Client: My target is a bacterial thioredoxin: MSKFGELIDLNIPVLLDFYTEWNEDSKAMNPVLREVAASMGNKVKVIKIDVDKNSQLAEALRVKTLPTLMIYKSGEMKWRQSGEQDAATLVGILKEYV
My starting antibody Fv is: VH: EVQLVQSGAEVKKPGESLKISCKGSGYTFTDSLLGWVRQMPGKGLEWMGDISAGRGRIYYSEKFKVQVTISADKSISTAYLQWSSLKASDTAMYYCARSAGLLEPDSFYWGQGTLVTVSS VL: DIVMTQTPLSLSVTPGQPASISCRSSQSLNELDVILELHWYLQKPGQSPQLLIYEASKRAEGVPDRFSGSGSGTDFTLKISRVEAEDVGVYYCMQTDKRPYTFGQGTKVEIK

Modelled complex:
């Protein structure tokens, strides 16, 4: 089983942030993700994925613009959005899958 | 089976150009990041830069940014490191290395190294 | 750049005795990422570096269980529970969290 398959096959929601070190909008997500992690604790997993290390995965998931955020639960994509998001929005969505 | 096979040792004079290669097999070349690592005689390891052939991105560490060119040819799963004008201080062992992406279960793989000797 | 500092830089060990190598990063490596981007390599004389430990604590395939890694944040440790003659070489920690990727200075392990 791939490492990605294991990461998304959890009984809690997994928030993925697809990023690159060179994108300012990607960097802007770091404090947002810290706030989400602090707010939700062990009820969610927050994982950042460097697209330059994971180019085939990014291609397979059709990640075109950065940042791109996804929520998985039990191996299934539940939500996806490209562009910056705020913490309140992400927390609200994640709570639907807790 | 993942393999990275590098081109053979080179003996050059200062001012000459050089292009060394790293051919990958046993994996999807476009999925992984391939980097170049320098080891000067008796010294440690230095990351020079890397290429994501699948995303078309090349990263250079600041130290090497104007000294070398990193490129790849996806059609033959081969990455390159090249100098337009070698200096004696370029004498070193050069490794290519690939990191496994999240679609693979493990492992960071290294080539066997290419010894470059630059002397008058 | 994230600076990786290893201690000690040199280690002379009686066969069968434990050894411990410390690696300290100038910045935290795992703030949000559950994937620790800290790895340990052994470079035996005349060879390419070989992966021992990835993600701070996971043994690479074929690596004996006498090798273990631990740590988080800025402080990481490689332990060899019982040093053998084949463990001679230079050990490097490496971070792949933020470009440029950087290595520690290396720890030379010898048998005395």
């Amino acid at each position: 089983m791939s490492k990605f398959g294991e990461l998304i096959d959890l009984n809690i929601p997994v928030l993925l942030d697809f990023y690159t070190e060179w994108n300012e909008d990607s960097k802007a997500m770091n404090p947002v993700l810290r706030e989400v992690a602090a707010s939700m604790g062990n009820k969610v997993k927050v994982i950042k994925i460097d697209v330059d290390k994971n180019s085939q995965l990014a291609e397979a998931l059709r990640v075109k613009t950065l940042p791109t955020l996804m929520i998985y639960k039990s191996g299934e994509m539940k939500w996806r959005q490209s562009g910056e998001q705020d913490a309140a929005t992400l927390v609200g969505i994640l709570k639907e899958y807790v | 089976e993942v393999q990275l096979v590098q081109s053979g040792a080179e003996v050059k004079k200062p001012g000459e150009s050089l292009k060394i290669s790293c051919k990958g097999s046993g994996y999807t070349f476009t999925d992984s990041l391939l980097g170049w690592v320098r080891q000067m005689p008796g010294k440690g390891l230095e990351w020079m830069g890397d290429i994501s052939a699948g995303r078309g991105r090349i990263y250079y560490s600041e130290k090497f940014k104007v000294q070398v060119t990193i490129s790849a040819d996806k059609s033959i799963s081969t990455a390159y490191l090249q100098w337009s004008s070698l200096k004696a201080s370029d004498t070193a062992m050069y490794y290519c290395a690939r990191s496994a992406g999240l679609l693979e279960p493990d492992s960071f793989y290294w080539g066997q190294g290419t010894l470059v000797t630059v002397s008058s | 750049d994230i600076v990786m500092t290893q201690t000690p830089l040199s280690l002379s060990v009686t066969p069968g005795q434990p050894a411990s190598i410390s690696c300290r990063s100038s910045q935290s490596l795992n703030e949000l990422d559950v994937i620790l981007e800290l790895h340990w390599y052994l470079q035996k004389p005349g060879q390419s570096p070989q992966l021992l430990i990835y993600e701070a604590s996971k043994r690479a395939e074929g690596v004996p269980d006498r090798f273990s890694g631990s740590g988080s944040g800025t402080d990481f440790t490689l332990k060899i529970s019982r040093v053998e003659a084949e463990d001679v070489g230079v050990y490097y920690c490496m971070q792949t969290d933020k470009r440029p990727y950087t290595f520690g200075q290396g720890t030379k392990v010898e048998i005395k």
Where do they meet?

Consultant: All structures and outcomes here are a model's predictions, plausible but unconfirmed by experiment. Numbering is sequential along each chain, and antibody residues are marked heavy or light.

Heavy L102 in CDR-H3 sits among target F4, L7, I49 and L57, its backbone hydrogen bonding to target K3, F4 and N54. The other heavy loops cover target D52, S55 and Q56. The light chain forms salt bridges with target K3, E21, R34, D50 and K53.

Client: What does heavy D31S/R55K do in the first round?

Consultant: Predicted binding is about the same, so the parent sequence stays. Heavy S31 still hydrogen bonds to target S55 and Q56, while heavy K55 loses the arginine's packing and its salt bridge to target D52. That bridge appears dispensable.

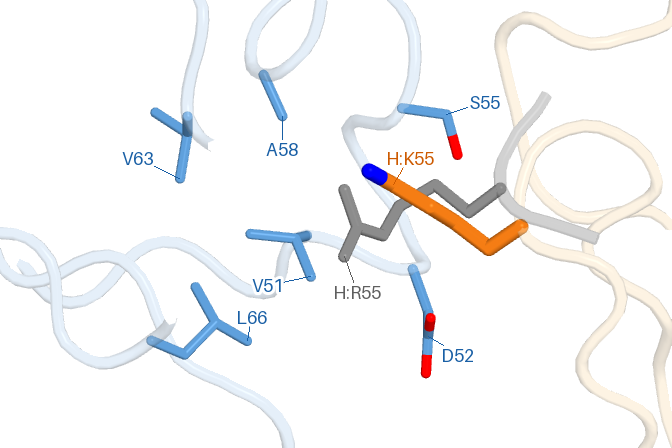
Heavy R55K near target V51, D52 and S55, with the old side chain gray, the new one orange and target residues blue. Dashes in these pictures mark polar contacts in a single prediction; a bond that most other predictions lack is treated as absent in the text.

Client: And light L32I/D33E?

Consultant: It is neither a better nor a poorer predicted binder. In CDR-L1, light I32 still lies against target L33 and R34, trading K48 for V46. Light E33 only grazes a surface the aspartate never steadily reaches.

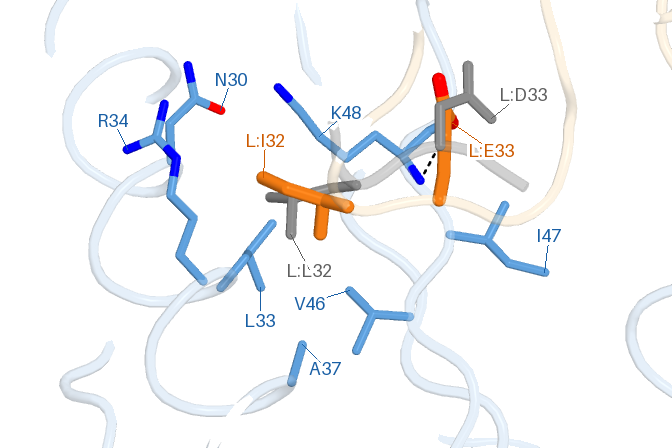
Light L32I/D33E beside target L33, R34, V46 and K48.

Client: How about heavy R55V with light L32W?

Consultant: The prediction stays level. Heavy V55 retains only target S55, while the larger light W32 adds target N30 and V46. A loss and a gain may cancel, or neither may matter much.

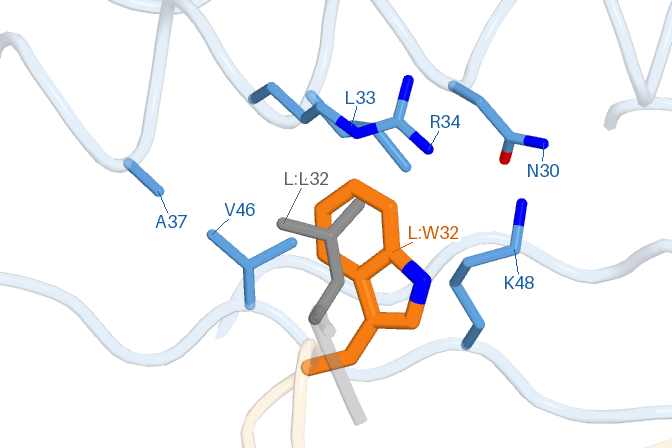
Light L32W among target N30, L33, R34 and V46.

Client: What happens with heavy L102T and light Y101N?

Consultant: That is a poorer predicted binder. In the parent sequence, heavy L102 fills a hydrophobic patch and light Y101 rests on target K53. The variant cannot be placed reliably, so its contacts are unknown. Either smaller, polar replacement could cost packing.

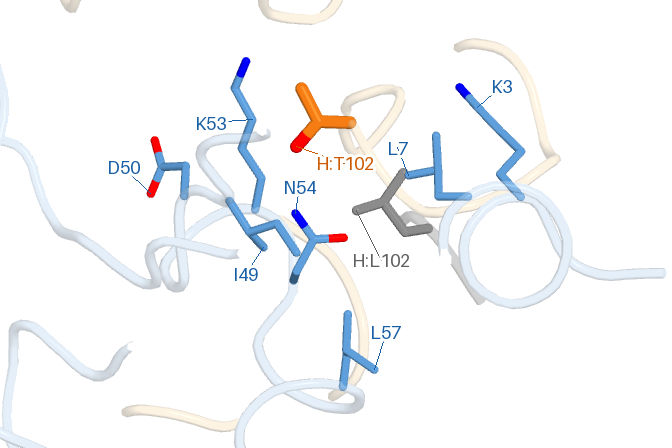
Heavy L102T, overlaid on the parent sequence's pose, near target L7, I49 and L57.

Client: And heavy G101A with light D33E?

Consultant: Predicted binding hardly moves. Heavy A101, like the glycine, skims target K53 and N54, and light E33 only brushes the strand around target V46. The starting design remains the parent sequence.

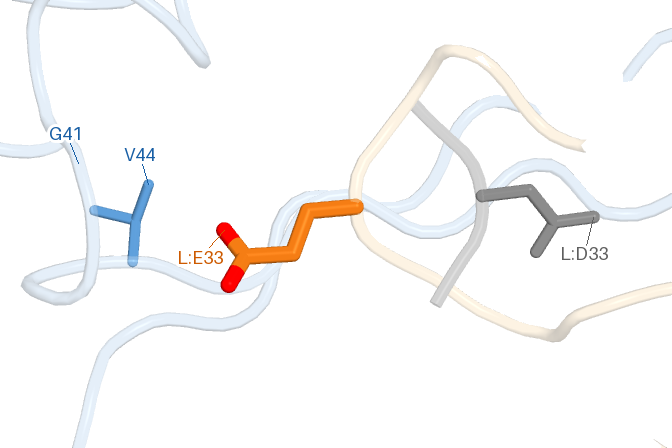
Light D33E near target G41 and V44, with the old binder overlaid on the new pose.

Client: What about light D33T/T96D?

Consultant: This is a better predicted binder and becomes the parent sequence. Light T33 settles against target I47, where the aspartate has no stable contact. In CDR-L3, light D96 keeps the backbone hydrogen bond to target K53 and adds a salt bridge to it. Light V34 also reaches target K45. Both the packing and the charge pairing could contribute.

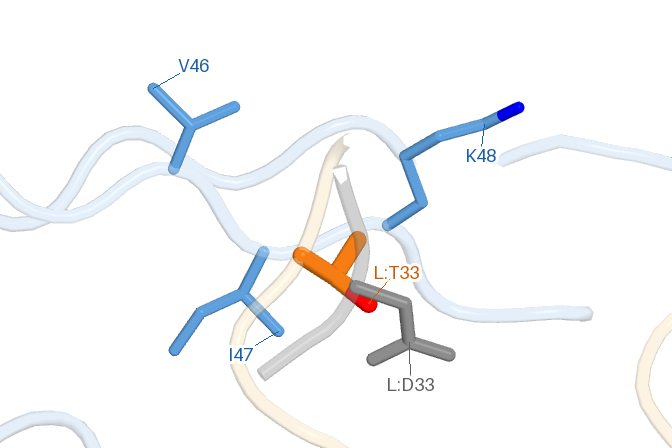
Light D33T beside target V46, I47 and K48.

Client: How does heavy R57Y/L102E fare?

Consultant: It comes out a poorer predicted binder. Heavy Y57 keeps target W22 but loses D52. Heavy E102 gives up the leucine's packing and backbone bonds, and heavy L103 leaves target Q56 and L57. A carboxylate probably suits this greasy patch badly.

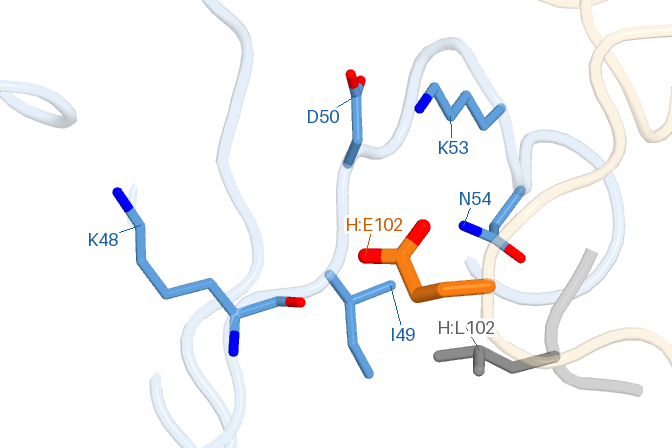
Heavy L102E near target I49, K53 and N54, with the old binder overlaid on the new pose.

Client: And heavy R57K/L102E?

Consultant: Again, a poorer predicted binder. Heavy K57 also holds only target W22, and heavy E102 retains just a backbone bond to target N54. The shared glutamate is the likely culprit, though both rounds also remove heavy R57.

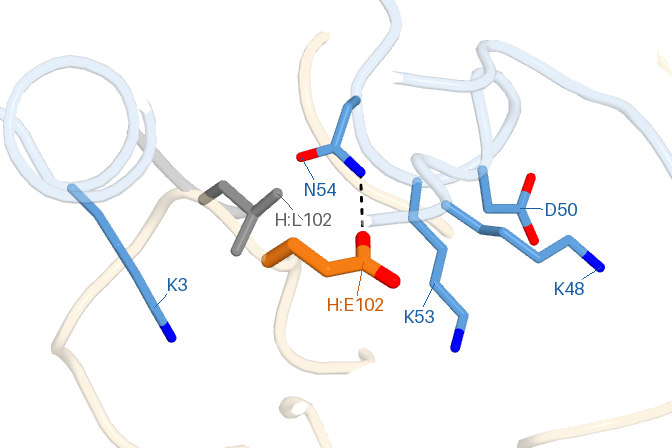
Heavy L102E near target K3, D50 and N54, with the old binder overlaid on the new pose.

Client: What comes of heavy G101Y/L103P?

Consultant: A far poorer predicted binder. Heavy G101 normally skims the target while heavy L103 covers target Q56 and L57, but the variant has no trustworthy pose. A bulky ring and a rigid proline flanking heavy L102 may distort the loop.

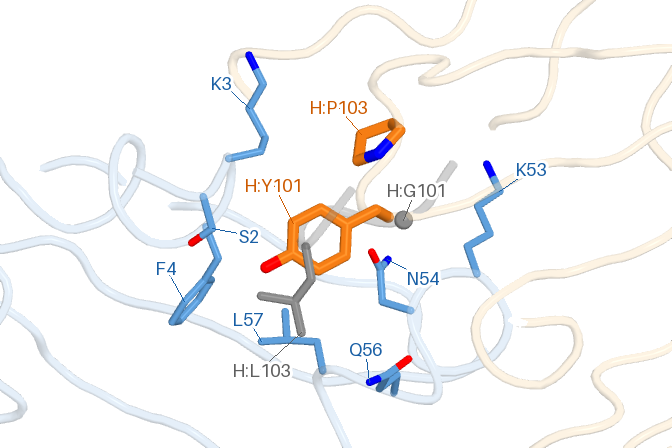
Heavy G101Y/L103P with target K53, N54, Q56 and L57.

Client: And heavy G101H with light T33V?

Consultant: It roughly ties with the parent sequence in predicted binding. Heavy H101 stays as peripheral as glycine, so that position tolerates some bulk. Light V33 loses the packing on target I47, suggesting that this contact is not essential.

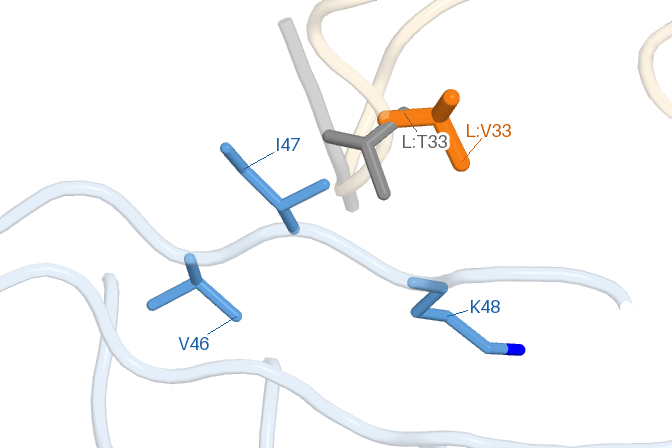
Light T33V beside target V46, I47 and K48.

Client: What about heavy S52N with light T33Y?

Consultant: No real change is predicted. Heavy N52 keeps the hydrogen bond to the target D52 backbone and swaps packing there for a bond to target S55. Light Y33 spreads from target I47 onto V46 and K48, without evident net benefit.

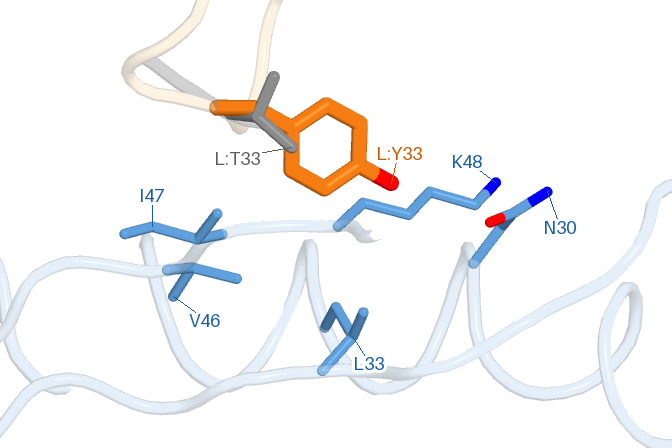
Light T33Y alongside target V46, I47 and K48.

Client: And heavy D31K with light L32F?

Consultant: This is a comparable predicted binder, so neither mutation is kept. Heavy K31 adds a salt bridge to target E59, and light F32 adds packing on target V46 and a backbone bond to K48. The contacts don't explain the lack of gain.

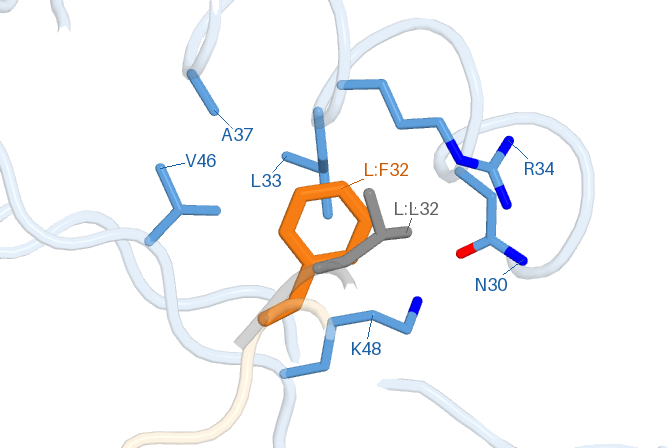
Light L32F among target L33, R34, V46 and K48.

Client: What does heavy D31K/S52Y give?

Consultant: The pair makes a poorer predicted binder. Heavy K31 again pairs with target E59, but heavy Y52 shifts from target D52 to S55, and heavy L33 loses target D52 and K53. Since the lysine is tolerated in the previous round, crowding by the tyrosine seems the likelier cause.

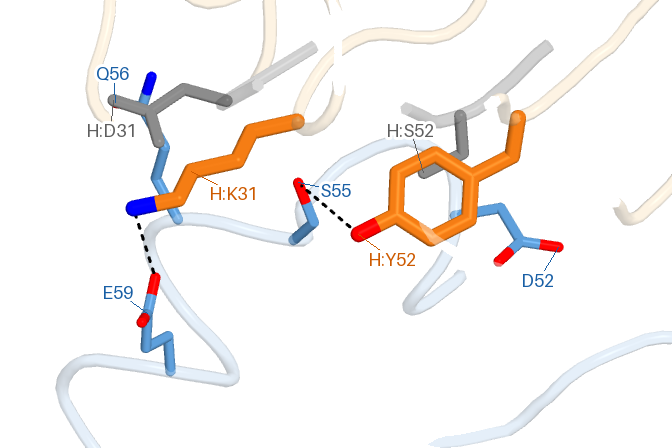
Heavy D31K/S52Y near target D52, S55, Q56 and E59.

Client: How about heavy D31N with light D97Y?

Consultant: That gives a better predicted binder, and both mutations join the parent sequence. Heavy N31 stays against target Q56 and hydrogen bonds to it, giving up the backbone bond to target S55. Light 97 only grazes target Y19 either way. Each mutation removes a negative charge, but the contacts offer no clear explanation.

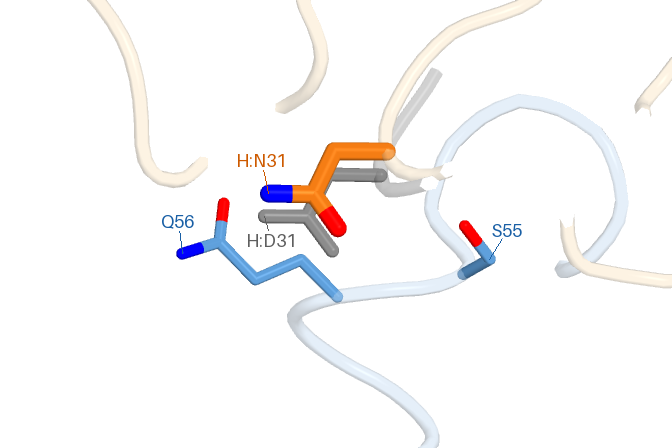
Heavy D31N beside target S55 and Q56.

Client: And heavy L102I with light Y97D?

Consultant: The result is a poorer predicted binder. Heavy I102 loses target I49, L57 and the backbone bond to K3, while light D97 remains marginal at target Y19. Isoleucine branches nearer the backbone and may fit less well, though undoing the light mutation could also matter.

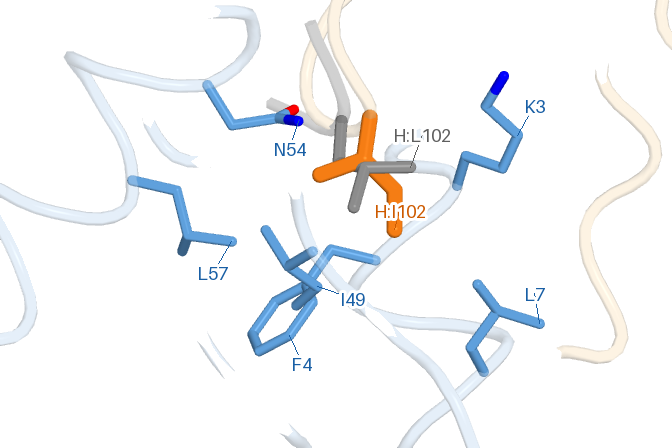
Heavy L102I among target K3, F4, L7, I49 and L57.

Client: What about heavy R55Y with light L32I?

Consultant: It is a better predicted binder and takes over as the parent sequence. Heavy Y55 lies across target V51, D52 and S55, and heavy R57 picks up the salt bridge to target D52. Light I32 adds target L33 to the leucine's contacts. The aromatic ring plausibly supplies packing while the charge stays paired, but neither mutation is tested alone.

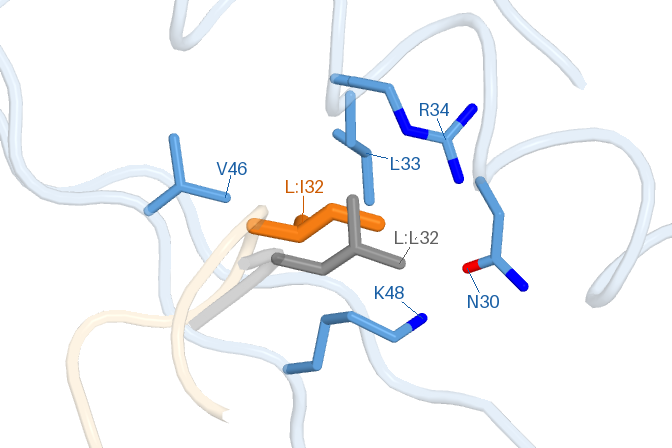
Light L32I among target N30, L33, R34 and K48.

Client: Which design is best overall?

Consultant: The one carrying heavy D31N/R55Y and light L32I/D33T/T96D/D97Y. It is a far better predicted binder than the start, with a confidently modelled interface: VH: EVQLVQSGAEVKKPGESLKISCKGSGYTFTNSLLGWVRQMPGKGLEWMGDISAGYGRIYYSEKFKVQVTISADKSISTAYLQWSSLKASDTAMYYCARSAGLLEPDSFYWGQGTLVTVSS VL: DIVMTQTPLSLSVTPGQPASISCRSSQSLNEITVILELHWYLQKPGQSPQLLIYEASKRAEGVPDRFSGSGSGTDFTLKISRVEAEDVGVYYCMQDYKRPYTFGQGTKVEIK

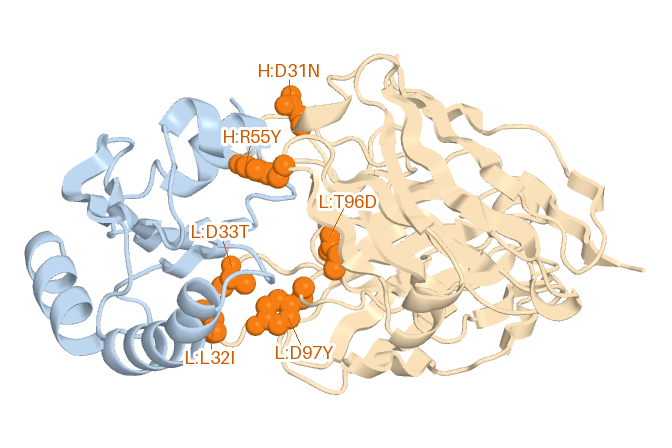
The final complex, target pale blue and binder pale orange, with side chains that differ from the start as orange spheres.

Client: So what does this target want from a binder?

Consultant: The predictions favor leucine at heavy 102, against target F4, L7, I49 and L57, with heavy L103 alongside. They also favor complementary charges: light E37 and D96 for target K53, light E31 for target R34, light R99 for target E21 and D50, and heavy R57 for target D52.

Around that core, they favor a small polar residue at heavy 52 and a hydrophobic one at light 32, while light 33 accepts several side chains. Heavy N31, heavy Y55 and light Y97 all accompany gains, though every gain comes from paired mutations.

They argue against polar, charged or beta-branched residues at heavy 102, a bulky ring at heavy 52, and tyrosine at heavy 101 combined with proline at heavy 103. Extra contacts at the rim do not reliably make a better predicted binder.